The target was chloramphenicol phosphotransferase from Gloeocapsopsis dulcis.

Target sequence: MLIILNGVPNAGKTSVAKVIQAKIPNTVHLEVDALRNMYAWMPIEDAIHIALENAKSIIPNFLHRGMNVVIDYPLDPYWHSYLVNDLPEGIKVQTFTLRPRLDVVTKTRGEREISSELSERIRYLYATNMNDPSLGVFIDNSELTANETAGILLEEMGLDV

Starting 76-residue minibinder: FAHNPTEANLALLEKKVANNYDLFTPEKQKLADEYVAAFRQAAKDGGSKESKRAVFSVEKRMYALDHDFYLFLVTP

Predicted starting complex, target first:
């Protein structure tokens, strides 16, 4: 199956994706930022497009071998639709959006320090587009650990591991 | 945003820079001023190859300085 973890920077996507990978057998964690980090600066729209184009190209390689994929990246409805289009027949897709309270996600969480620029960008994202139903099941993980959050996602997927 | 240098996008950039200027370090303030000037020229000439190249030159320097600062200015 394909599991899509959406959310703003600092929402906890990568930490939750790692726990999901550890709990679901034969599962790949595709961190899109790792694909982005293969190349230097380019215009932001091109950088995003290439990273997601590469991610979309890689996903079927694992799915065809009977592996599961968990992908984490901040997505809007357009890029979410791009990733889920043309998937192999019979592949189950589950999308989750981690949406902690604004006062939680704009502060330092774990090892990530939050700059004023990142904080202002997160506030903008919360003000402009946070309720589109195409972005899957919304989870308020403000008071949850990565393990507790992953547990809720596994229940939503109907998995008892 | 930067590859589409419209007057509307210039106004959004100018507002964002003005509202946050005092939070920027001196190095960030200098790059923000350069970025606004380059973006304004690109908006004026309809995004010529030369003016877009100037915008991207500043973006590259912003990217090298601080990724959060870069993303803050090059996105809505």
């Amino acid at each position: 199956m394909l599991i899509i973890l959406n959310g703003v920077p600092n929402a906890g996507k990568t930490s939750v994706a790692k726990v999901i990978q550890a709990k679901i057998p034969n599962t790949v964690h595709l961190e899109v930022d790792a694909l982005r980090n293969m190349y230097a600066w380019m215009p932001i729209e091109d950088a995003i497009h290439i990273a997601l184009e590469n991610a979309k190209s890689i996903i079927p390689n694992f799915l065809h071998r009977g592996m599961n994929v968990v992908i984490d990246y901040p997505l809007d409805p357009y890029w979410h639709s791009y990733l889920v289009n043309d998937l192999p027949e019979g592949i189950k897709v589950q999308t989750f959006t981690l949406r902690p309270r604004l006062d939680v996600v704009t502060k330092t969480r774990g090892e990530r320090e939050i700059s004023s620029e990142l904080s202002e960008r997160i506030r903008y994202l919360y003000a402009t587009n946070m309720n589109d139903p195409s972005l899957g099941v919304f989870i308020d993980n403000s008071e949850l650990t990565a393990n507790e959050t992953a547990g809720i996602l596994l229940e939503e997927m109907g998995l008892d591991v | 945003f930067a590859h589409n240098p419209t007057e509307a996008n210039l106004a959004l950039l100018e507002k964002k820079v003005a509202n946050n200027y005092d939070l920027f370090t001196p190095e960030k303030q200098k790059l923000a001023d350069e970025y606004v000037a380059a973006f304004r020229q690109a908006a004026k000439d309809g995004g010529s190859k030369e003016s877009k190249r100037a915008v991207f030159s500043v973006e590259k320097r912003m990217y090298a300085l601080d990724h959060d600062f870069y993303l803050f200015l090059v996105t809505p």

The target site combined a largely nonpolar patch (W41, P43, I44, I48 and W79) with a more polar, mostly helical stretch from S115 to L125. All structures and binding outcomes were computed, and none was checked by experiment.

## Round 1

In Y21K/F72L/T75G, binder Y21 had no steady contact, F72 lay against target E117 and E120, and T75 hydrogen-bonded to target R121. Bearing these mutations, the binder was predicted to bind more strongly and became the baseline. L72 additionally reached R121, G75 only grazed the target, and binder K16 met target Y124. Smaller side chains may have let helix 4 settle better.

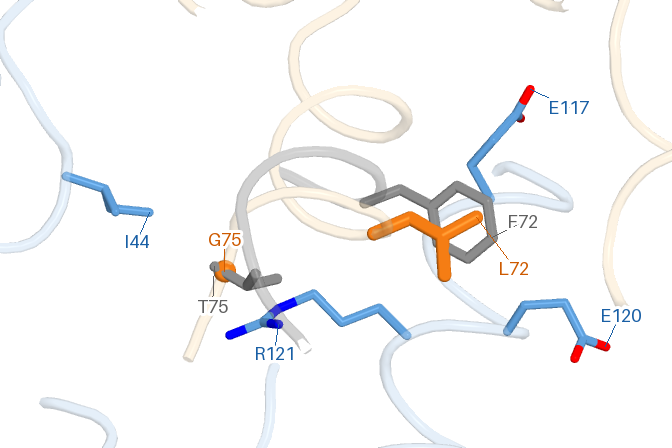
F72L/T75G near target I44, E117, E120 and R121, with old side chains gray, new ones orange and target residues blue. These views use one predicted model apiece and draw its polar contacts as dashes; the text counts only contacts that most of the models share.

## Round 2

K60R/L72F altered binder K60, on target W41, and L72, on target E117, E120 and R121. This pair hurt predicted binding and was dropped. R60 still touched W41, but F72 lost R121, suggesting that leucine fitted there better.

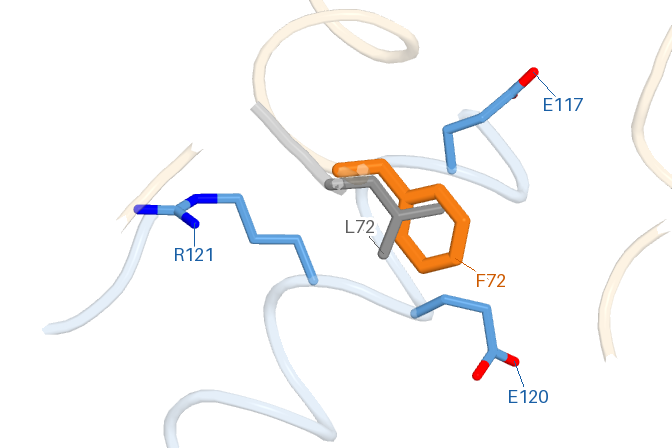
L72F beside target E117, E120 and R121.

## Round 3

H3W/N20Q replaced binder H3, against target E45, and N20, which grazed target E120. With both, the modelled grip improved, giving a new baseline. W3 made a backbone hydrogen bond to E45, Q20 hydrogen-bonded to target S116 and E120, and binder N19 also bonded to E120. Glutamine's extra methylene probably brought its amide within reach, although neither mutation was tested alone.

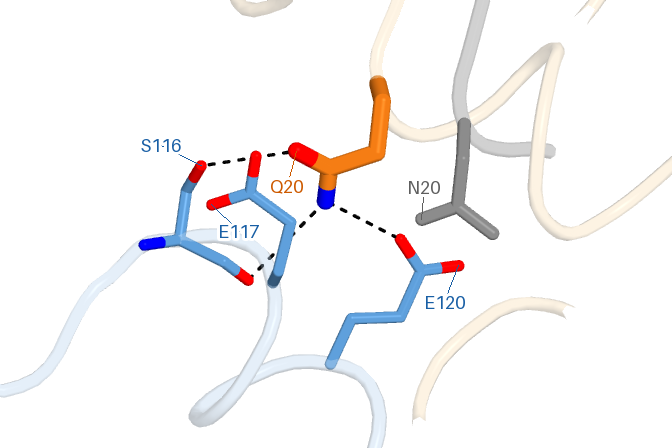
N20Q beside target S116, E117 and E120.

## Round 4

W3H/Q20N/L72F restored starting residues at positions contacting target E45, S116, E117, E120 and R121. This variant was predicted to bind less strongly, and the baseline stood. H3 bonded to E45 and F72 kept leucine's partners, but N20 only brushed E120 and binder N19 disengaged. The loss of that polar network was a plausible cause.

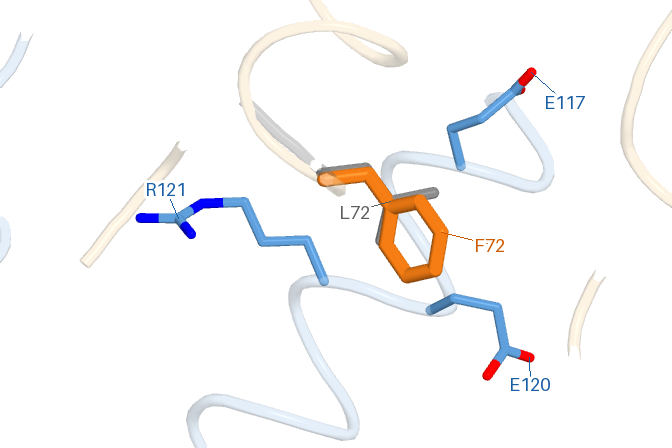
L72F with target E117, E120 and R121.

## Round 5

In K16R/Q20R/K21Y, binder K16 had rested on target Y124, Q20 had bonded to target S116 and E120, and K21 had no steady partner. The combination hurt computed binding and was discarded. R16 bonded to Y124 but approached the like-charged target R121, while R20 and binder N19 lacked hydrogen bonds to E120. Either effect could have contributed.

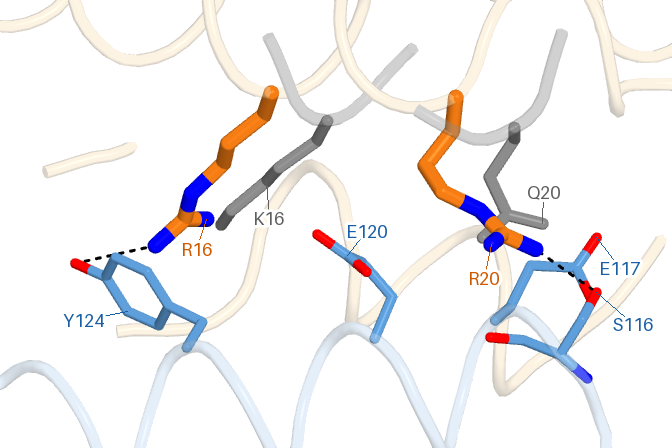
Q20R/K16R near target S116, E117, E120 and Y124.

## Round 6

F24M/F69N replaced two binder phenylalanines: F24 lay against target E117, and F69 grazed it. With these mutations, the predicted grip was far worse, and the baseline stayed. No reliable pose emerged, so contacts could not explain the loss; the rings may have supported the binder's fold.

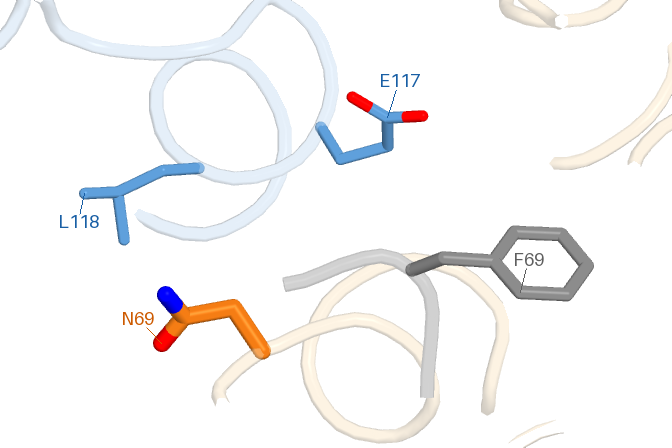
F69N overlaid on the baseline pose, with target E117 and L118.

## Round 7

E59M/Y63D/V74N changed binder E59 and Y63, both on target W41, and V74, on target I44; Y63 also hydrogen-bonded to target R36. The resulting binder was predicted to bind far less strongly and was rejected. M59 and D63 still touched W41, but the R36 bond vanished and N74 only skimmed I44. Small polar side chains probably covered this nonpolar patch poorly.

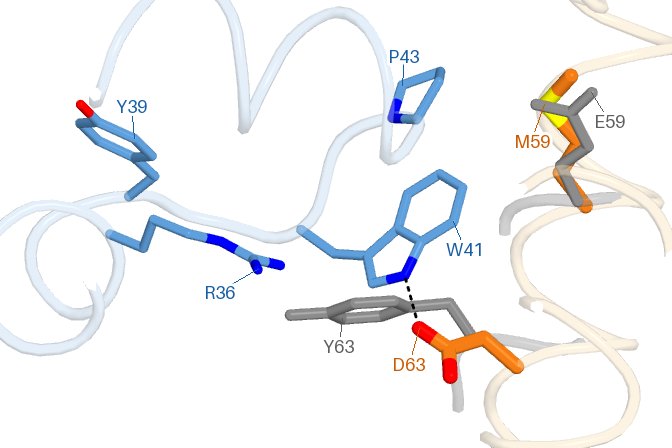
Y63D/E59M near target R36, Y39, W41 and P43.

## Round 8

K16I/F56D/L72V altered binder K16, on target Y124, F56, on target W41 and P43, and L72, on target E117, E120 and R121. The set greatly hurt predicted binding and was dropped. Placement was uncertain, but a carboxylate would likely be costly against tryptophan and proline.

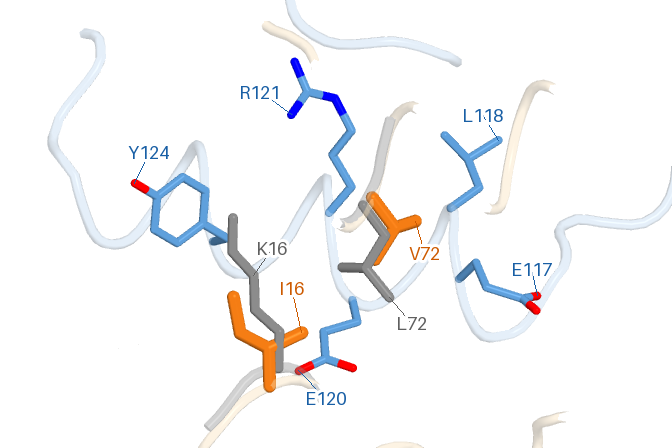
L72V/K16I overlaid on the baseline pose, with target E117, L118, E120, R121 and Y124.

## Round 9

In F1Y/Q20H/L71K, binder F1 had touched target I48 and W79, Q20 had bonded to target S116 and E120, and L71 had made a backbone hydrogen bond to target R121. With these changes, the modelled grip was far worse, and none was kept. Y1 bonded to W79 but left I48, H20 lost S116, and K71 exchanged R121 for target I44. These losses presumably outweighed the new contacts.

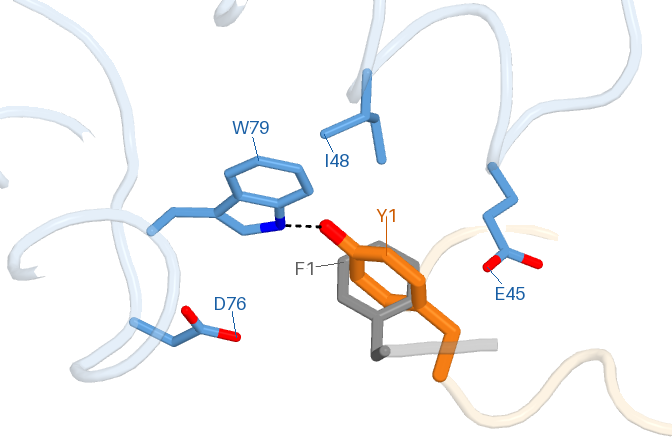
F1Y among target E45, I48, D76 and W79.

## Round 10

F24W/D68L replaced binder F24, against target E117, and D68, which hydrogen-bonded to target S115 and touched L118. Bearing both, the binder was predicted to bind far less strongly and was set aside. No dependable pose was found. Leucine's side chain cannot hydrogen-bond, and tryptophan may have been too bulky.

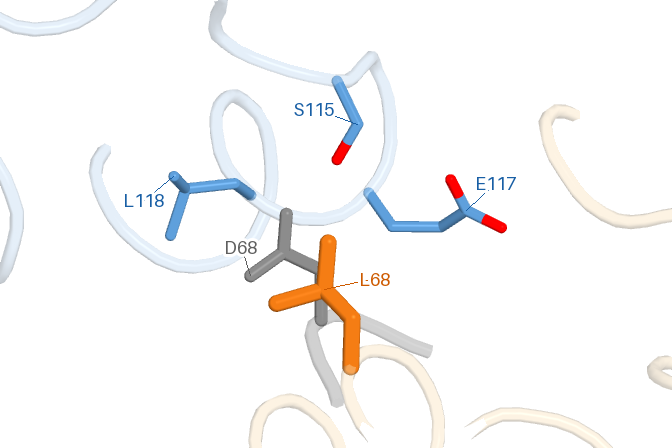
D68L beside target S115, E117 and L118.

## Round 11

F56M/D68G changed the binder's contacts with target W41 and P43, and with S115 and L118, respectively. The pair severely hurt computed binding and was discarded. The pose was unresolved; glycine may have loosened helix 4, while methionine lacked a flat ring to lay against W41.

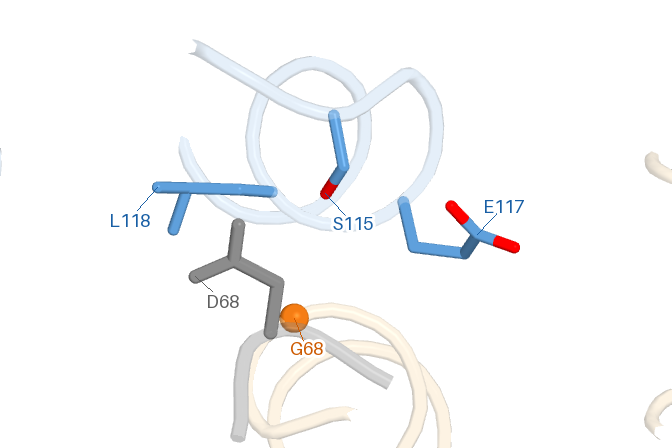
D68G beside target S115, E117 and L118.

## Round 12

F56S/K60S/F69I replaced binder F56 and K60, both on target W41, and F69, which brushed target E117. With this set, the expected grip was far worse, leaving the baseline unchanged. The binder could not be placed reliably, but the serines were probably too short to cover W41.

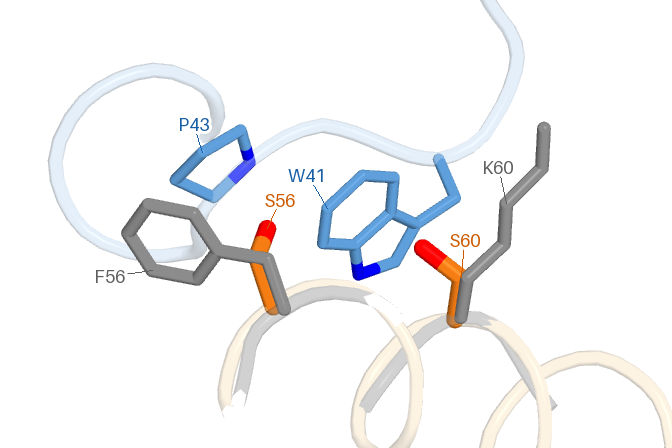
F56S/K60S overlaid on the baseline pose, with target W41 and P43.

## Round 13

In K28R/K60F/Y63W, binder K28 had formed a salt bridge with target E117, K60 and Y63 had touched target W41, and Y63 had bonded to target R36. The variant was predicted to bind far less strongly and was rejected. It gave no trustworthy pose, so crowding of W41 by the larger rings remained conjecture.

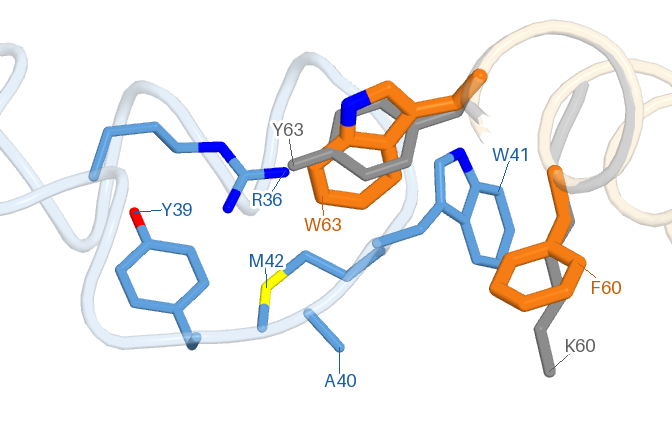
Y63W/K60F overlaid on the baseline pose, with target R36, Y39, A40, W41 and M42.

## Round 14

A2P/Y63K/L72F altered binder A2, which grazed target E45, Y63, on target R36 and W41, and L72, on target E117, E120 and R121. These mutations greatly hurt predicted binding and were dropped. The pose was uncertain, although lysine might have been repelled by R36.

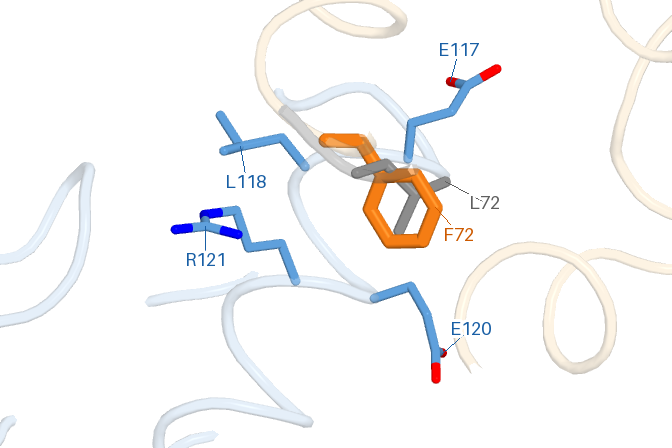
L72F near target E117, L118, E120 and R121.

## Round 15

Q20R/K52R/K60R replaced binder Q20, bonded to target S116 and E120, K52, without a steady partner, and K60, on target W41. With these arginines, the modelled grip was worse, and the baseline held. R20 formed salt bridges with target E117 and E120, yet binder W3 and N19 lost their hydrogen bonds. The added charge pairing apparently did not compensate.

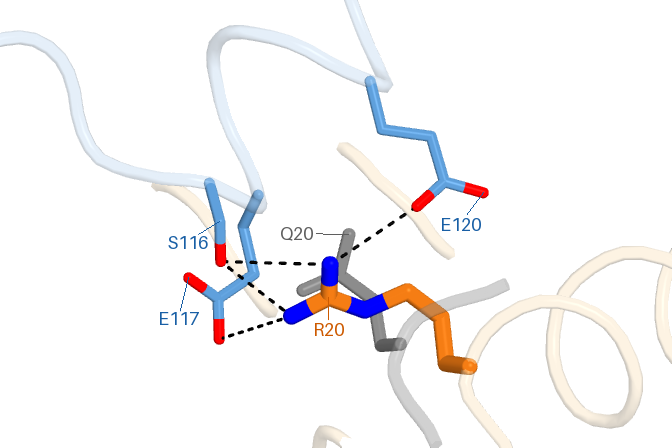
Q20R beside target S116, E117 and E120.

## Round 16

W3F/N19Q/P76L changed binder residues hydrogen-bonded to target E45, E120 and R121, respectively; P76 also touched target I48. Bearing these mutations, the binder was predicted to bind less strongly and was not kept. None of the replacements retained its bond, L76 had no steady contact, and binder Q20 lost its bond to E120. The thinner hydrogen bonding likely explained the decline.

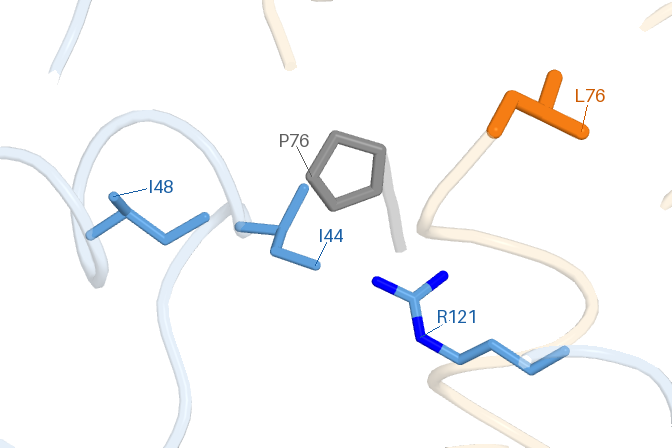
P76L near target I44, I48 and R121.

## What the predictions favored

The best design came from round 3, carried H3W/N20Q/Y21K/F72L/T75G, and was predicted to bind far better than the start, with a confidently modelled interface.

Final sequence: FAWNPTEANLALLEKKVANQKDLFTPEKQKLADEYVAAFRQAAKDGGSKESKRAVFSVEKRMYALDHDFYLLLVGP

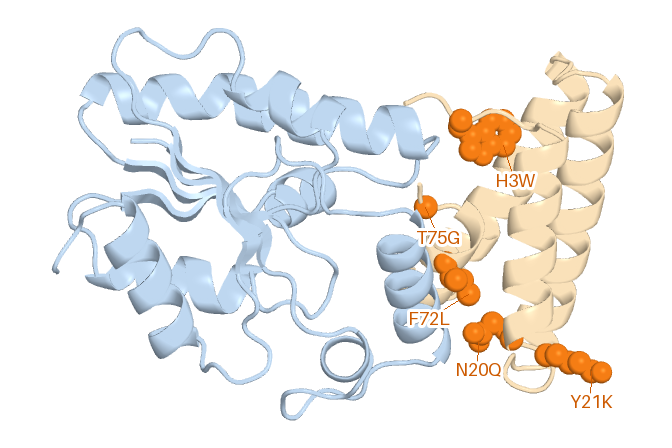
The final complex, with the target pale blue, the binder pale orange and side chains differing from the start as orange spheres.

Because mutations came in groups, individual preferences remained inferences. On the target's nonpolar patch, the predictions favored aromatic binder residues F56, Y63 and Y70 around target W41, supported by the long side chains of binder E59 and K60. Nonpolar binder F1, V74 and P76 covered target I44, I48 and W79, while binder W3 made a backbone bond to target E45.

Along the polar stretch, they favored amides at binder N19 and Q20 for target E120 and S116, a carboxylate at binder D68 for target S115, and a positive charge at binder K28 for target E117. Binder K16, F24 and L72 lay against the same helix. The changes to avoid, each part of a set with weaker predicted binding, included arginine or histidine at binder position 20, phenylalanine at 72, and especially replacement of F24, F56, Y63, D68 or F69.